Mutations in a nanobody modelled against phosphomevalonate dehydratase

The starting design is a 126-residue nanobody with no well-defined placement on its target, the small subunit of phosphomevalonate dehydratase from Methanothermobacter thermautotrophicus. All structures and binding effects described here are computed rather than measured. Residues are numbered sequentially along each chain, not by an antibody scheme.

Target sequence: MEVDCRVISRGKGRGPVLVSTEPLSFLGGVDPGTGRVIDQKHPLHGRSIRGKVLLIPGGKGSTVGSYVIFQMAKNETAPAAIICLNAEPIIATGAIMAGIPMVDRPSEDLLGLLEDSMEVEVDADEGKIRF

Starting nanobody: EVQLVESGGGLVQPGGSLRLSCAASGFTFSDAFMSWVRQAPGKGLEWIGRIGFEDFVVYNPSLKSLVTISRDNSKNTLYLQMNSLRAEDTATYYCARDEIVSDDDGLPYLDDRAYWGQGTTVTVSS

Computed backbone of the complex, before any changes:
Amino acid sequence: MEVDCRVISRGKGRGPVLVSTEPLSFLGGVDPGTGRVIDQKHPLHGRSIRGKVLLIPGGKGSTVGSYVIFQMAKNETAPAAIICLNAEPIIATGAIMAGIPMVDRPSEDLLGLLEDSMEVEVDADEGKIRF
Amino acid sequence: EVQLVESGGGLVQPGGSLRLSCAASGFTFSDAFMSWVRQAPGKGLEWIGRIGFEDFVVYNPSLKSLVTISRDNSKNTLYLQMNSLRAEDTATYYCARDEIVSDDDGLPYLDDRAYWGQGTTVTVSS
Repeated sequence: MEVDCRVISRGKGRGPVLVSTEPLSFLGGVDPGTGRVIDQKHPLHGRSIRGKVLLIPGGKGSTVGSYVIFQMAKNETAPAAIICLNAEPIIATGAIMAGIPMVDRPSEDLLGLLEDSMEVEVDADEGKIRF
Repeated sequence: EVQLVESGGGLVQPGGSLRLSCAASGFTFSDAFMSWVRQAPGKGLEWIGRIGFEDFVVYNPSLKSLVTISRDNSKNTLYLQMNSLRAEDTATYYCARDEIVSDDDGLPYLDDRAYWGQGTTVTVSS
């Protein structure tokens, strides 16, 4: 299936989808050294975002959050791609700085279509999500 | 006025190496995201890689083992080191300044249209 989306950060990423209905804070919520969600109250607690296609409604931002995303890319613990319902400036800046493919505003309800760990491709060069 | 001038191209034997340079002026080079792009005769543009914050480089995965991008902020110069060159690497090589800009809603995006150099031609031939 192919879904249209808006390109935020160019590139292509593929991997198992990691789905959350809760926003994710990169500062304090993710360990940039391992890629694990460390926020004990987050539904993804204990899960690794490394190499995943991360589907979230959005992020919770402070200006430091973009640097955390960048550190994850340098550490090779970043997600393979990020899909948001609506991008936020902090996450978008971090994805661009880090070269992580990122899209938002999918034309279909991905939360209804995607199940955890399904293989998903984000083509942020053409604005397509494929599964 | 933004100016980007590539140099270092020429004729090289298969298996050889070249280092391309891009001299930049008219902007604060150390703040800029910079890219290398190439175009083989009769082909489309192929993105090679981008260097940005803290000199972190993002490469086209198909080219990552063949090229190295670096910069010298004291000389306002971007570099592309190419090794083990093959005939298919024959192309015109361009440097570009990528800009992170904001739309009307304040959302950043990468504007890759604004500033390109004239290119330098690399011919790999026996």

The first step mutates Arg50 to Phe, Glu54 to Met and Phe56 to Leu in the binder's CDR2 loop, and predicted binding is probably weaker than at the start. Two charges give way to hydrophobic side chains, but neither design docks reliably enough for contacts to explain the result.

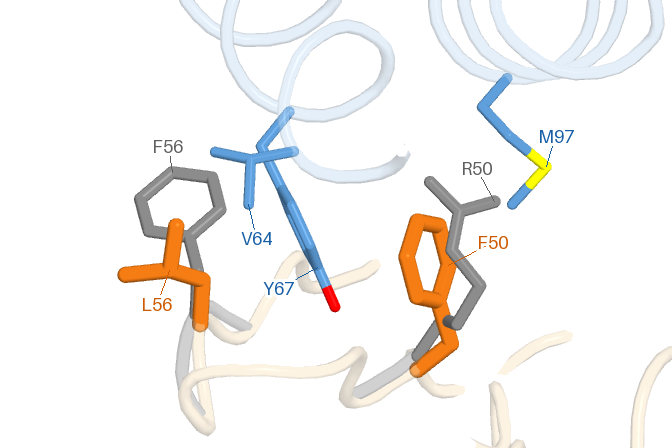
Binder Phe56 to Leu and Arg50 to Phe (old side chains gray, new orange) near target Val64, Tyr67 and Met97 (blue), with the old binder overlaid on the new pose. In every panel, a dashed line is a polar contact in that particular model; the description keeps to bonds found in a majority of the models.

Mutating Phe53 to Leu in CDR2 and Tyr109 to Leu in CDR3 of the starting design probably reduces predicted affinity. Two aromatic rings are lost, and the placement remains too uncertain to suggest a cause.

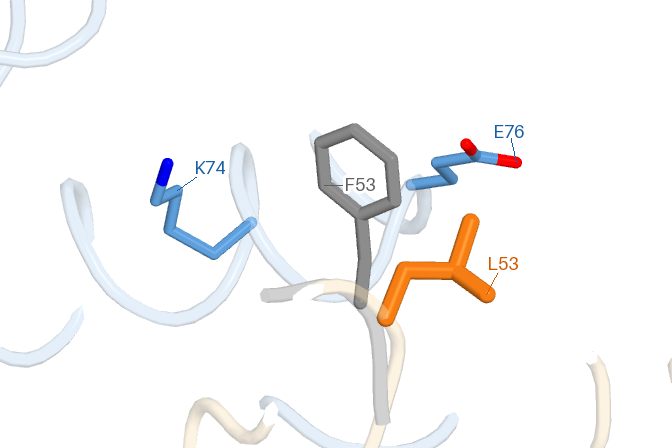
Binder Phe53 to Leu near target Lys74 and Glu76, with the old binder overlaid on the new pose.

The binder is next changed by Asp31 to Asn in CDR1, Gly52 to Pro in CDR2 and Ser102 to Pro in CDR3. What follows in the model is probable impairment. Prolines restrict loop shape, but there are no dependable contacts to interpret, and the start remains the best design so far.

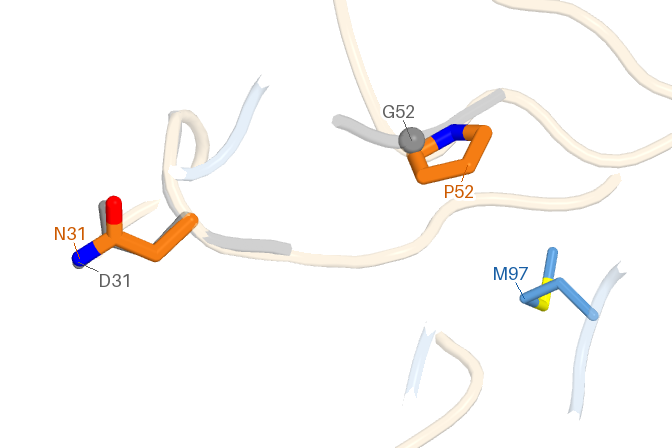
Binder Gly52 to Pro and Asp31 to Asn near target Met97, with the old binder overlaid on the new pose.

For Phe53 to Leu with Asp112 to Glu in CDR3, the model reports greatly improved binding, and both are carried forward. The nanobody now adopts a defined pose, with its Leu53 against the helical target residues Tyr67 and Phe70. Binder Glu112 makes no lasting contact, and Leu53 brought no gain when paired with Leu109, so neither mutation can be credited alone.

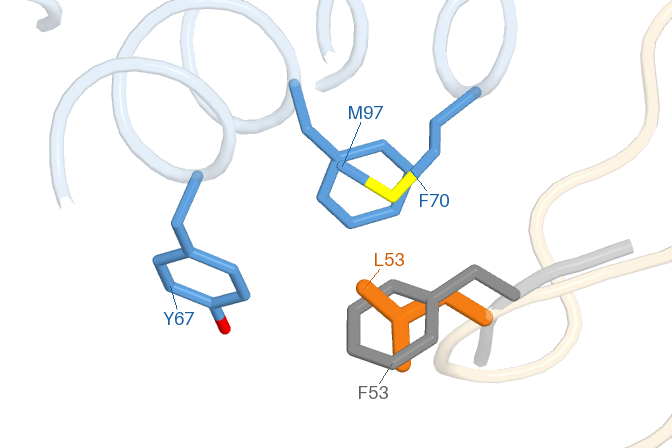
Binder Phe53 to Leu beside target Tyr67, Phe70 and Met97.

Should this binder carry Pro108 to Val, its affinity is expected to fall sharply. The CDR3 proline rests on target Pro89, Ala92, Thr93 and Ile96, a largely nonpolar helical surface, whereas the valine variant has no settled pose. Proline is kept, and its ring plausibly both fits this surface and braces the loop.

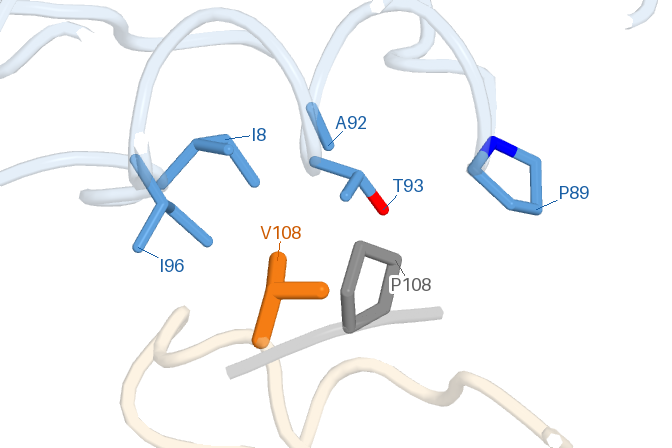
Binder Pro108 to Val beside target Ile8, Pro89, Ala92, Thr93 and Ile96.

With Ile100 to Met in CDR3, predicted binding is much weakened relative to the best design so far. Binder Ile100 lies against target Ile96, and with methionine the docking becomes uncertain. The branched isoleucine, which stays, may suit this contact better than a flexible chain.

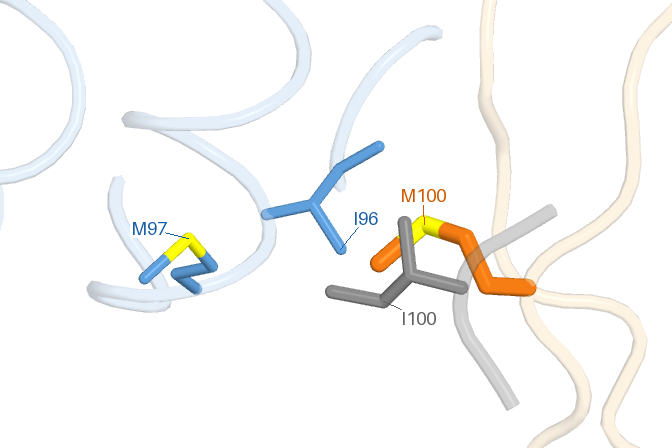
Binder Ile100 to Met beside target Ile96 and Met97.

Together, the binder mutations Leu53 to Phe, Phe56 to Ile and Leu107 to Val strongly reduce computed affinity and are discarded. Beforehand, Leu53 meets target Tyr67 and Phe70, Phe56 covers target Phe70, Ala73, Lys74 and Ala98, and Leu107 touches target Ala87. Afterwards no clear pose remains. The smaller side chains at 56 and 107 may fall short of their partners, although the effects cannot be separated.

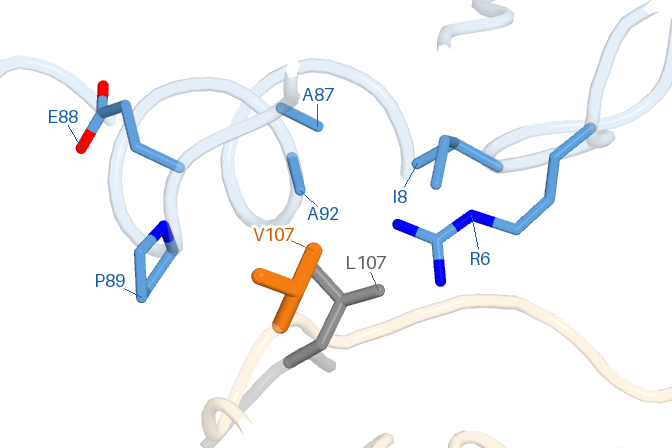
Binder Leu107 to Val beside target Arg6, Ile8, Ala87, Glu88, Pro89 and Ala92.

The binder's CDR3 is then changed by Gly106 to Phe. The predicted consequence is severe impairment, so glycine stays. It only grazes target Pro89, yet replacing it unsettles the whole placement. The loop may need glycine's backbone freedom, or may lack room for a ring.

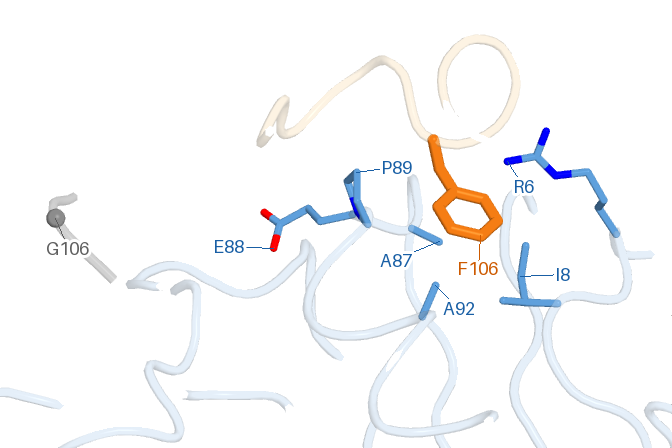
Binder Gly106 to Phe near target Arg6, Ile8, Ala87, Glu88, Pro89 and Ala92, with the old binder overlaid on the new pose.

For the binder mutations Phe33 to Ile, Leu53 to Phe and Ser102 to Ile, the model returns improved binding, and all three are kept. Phe53 retains the contacts with target Tyr67 and Phe70 and adds target Met97, which position 33 in CDR1 ceases to touch steadily. Position 102 has no persistent contact before or after. An aromatic ring should suit two target rings and a methionine, but the gain belongs to the combination.

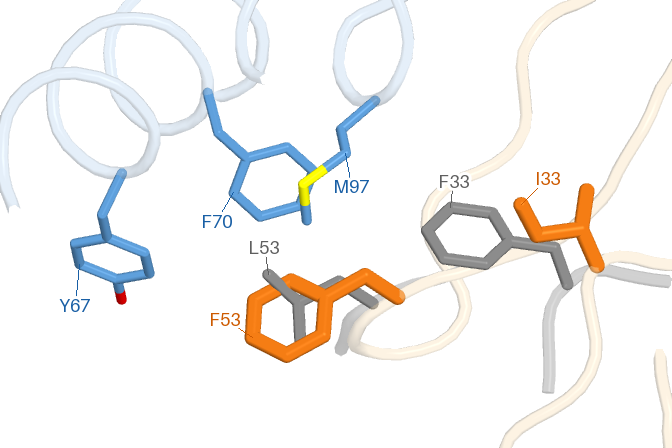
Binder Leu53 to Phe and Phe33 to Ile beside target Tyr67, Phe70 and Met97.

If the updated binder carries Phe53 to Val, its predicted affinity drops steeply. The contacts with target Tyr67, Phe70 and Met97 give way to an unresolved pose, and phenylalanine is retained. Since leucine can also serve here, valine is perhaps too short to reach the target's rings.

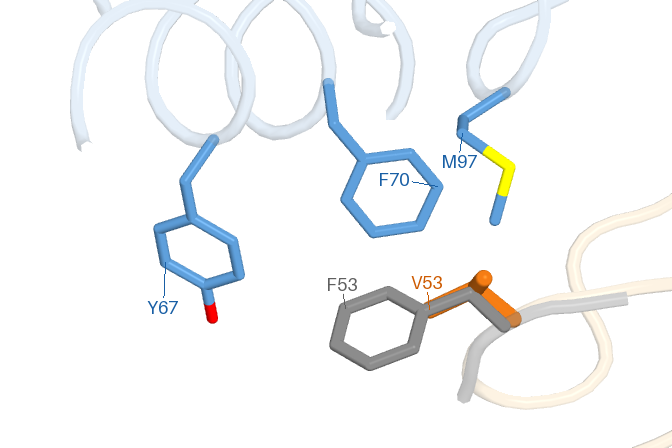
Binder Phe53 to Val beside target Tyr67, Phe70 and Met97.

With Glu54 to Pro and Leu107 to Ile, modelled binding is far weaker than in the best design so far, and neither is kept. Binder Glu54 leans on target Phe70 and forms a salt bridge with target Lys74, while binder Leu107 lies along target Ala87, Glu88 and Pro89. The variant cannot be placed reliably. The lost charge pair, a constrained backbone or altered branching at 107 could each be responsible.

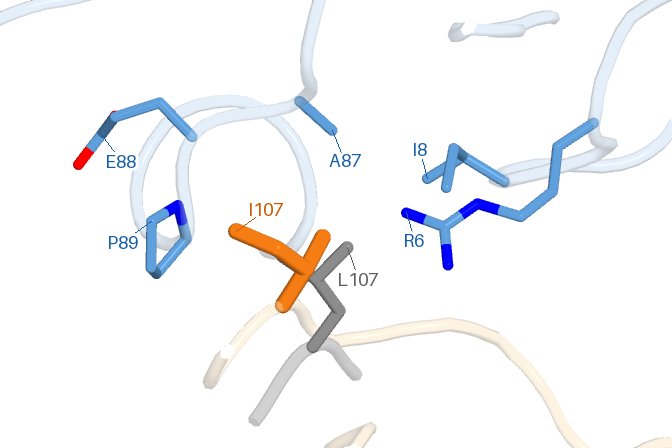
Binder Leu107 to Ile beside target Arg6, Ile8, Ala87, Glu88 and Pro89.

The single binder mutation Leu107 to Met enhances predicted affinity and is carried forward. Both side chains contact target Ala87, Glu88 and Pro89, so new partners do not explain the gain. Unbranched methionine may follow this junction of loop and helix more closely.

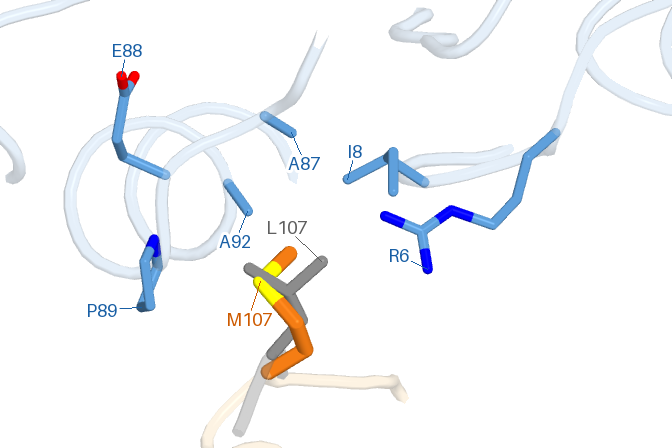
Binder Leu107 to Met beside target Arg6, Ile8, Ala87, Glu88, Pro89 and Ala92.

The next step changes binder Phe53 to Met, Phe56 to Trp and Gly106 to Ile. A large loss of predicted binding follows, and the set is dropped. The pose that held Phe53 and Phe56 around target Phe70, with Gly106 brushing target Pro89, becomes indistinct. Bulk at 106 is again a possible cause, though either CDR2 mutation may contribute.

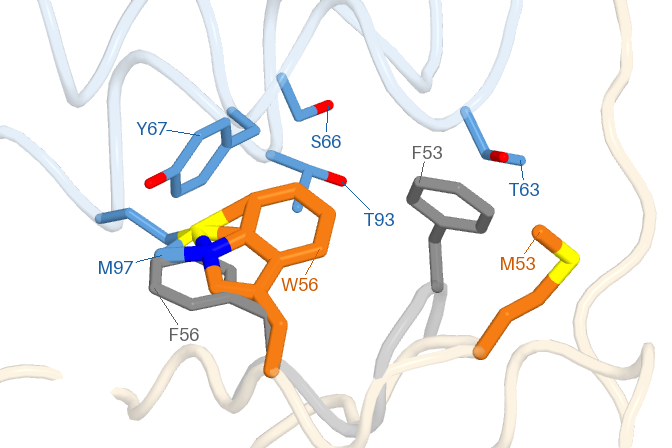
Binder Phe56 to Trp and Phe53 to Met near target Thr63, Ser66, Tyr67, Thr93 and Met97, with the old binder overlaid on the new pose.

For Gly52 to Ser with Met107 to Leu, the model gives heavily impaired binding. Binder Gly52 has no regular target contact, Met107 lines target Ala87, Glu88 and Pro89, and the variant lacks a dependable pose. The earlier design with Leu107 docks clearly and differs only at 52, which implicates serine, perhaps through a change in CDR2 shape.

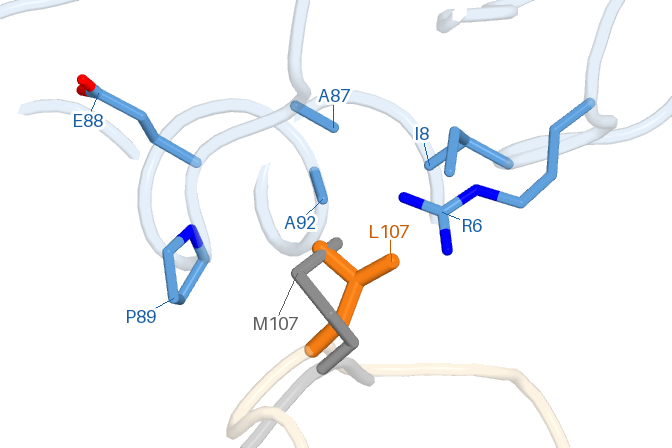
Binder Met107 to Leu beside target Arg6, Ile8, Ala87, Glu88, Pro89 and Ala92.

The best design overall differs from the start by Phe33 to Ile, Ser102 to Ile, Leu107 to Met and Asp112 to Glu. It is predicted to bind far better, with moderate confidence in its interface.

Final nanobody: EVQLVESGGGLVQPGGSLRLSCAASGFTFSDAIMSWVRQAPGKGLEWIGRIGFEDFVVYNPSLKSLVTISRDNSKNTLYLQMNSLRAEDTATYYCARDEIVIDDDGMPYLDERAYWGQGTTVTVSS

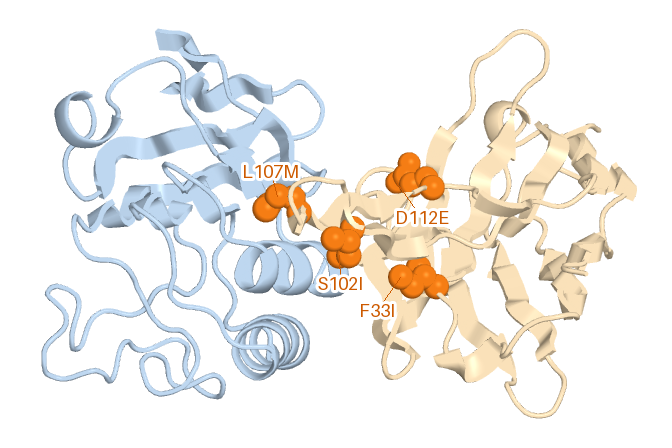
The final complex, with the target pale blue, the binder pale orange and side chains that differ from the start as orange spheres.

The predictions favor a mostly hydrophobic interface built from CDR2 and CDR3. In CDR2, this means phenylalanine at 53 against target Tyr67, Phe70 and Met97, and another at 56 against target Phe70, Ala73, Lys74 and Ala98, with Val58 on target Gly99. Binder Glu54 adds a salt bridge to target Lys74 and a hydrogen bond to target Tyr67, while binder Arg50 hydrogen-bonds to the backbone of target Ile96. Positions 50, 54 and 56 are never mutated alone, and 58 not at all, so their preferences are less certain.

In CDR3, the predictions favor a flexible methionine at 107, proline at 108 against the target helix, and isoleucine at 100, which joins binder Leu110 on target Ile96. They disfavor valine at 53 or 108, methionine at 100, and replacement of the glycines at 52 and 106, even though these two make little or no contact with the target.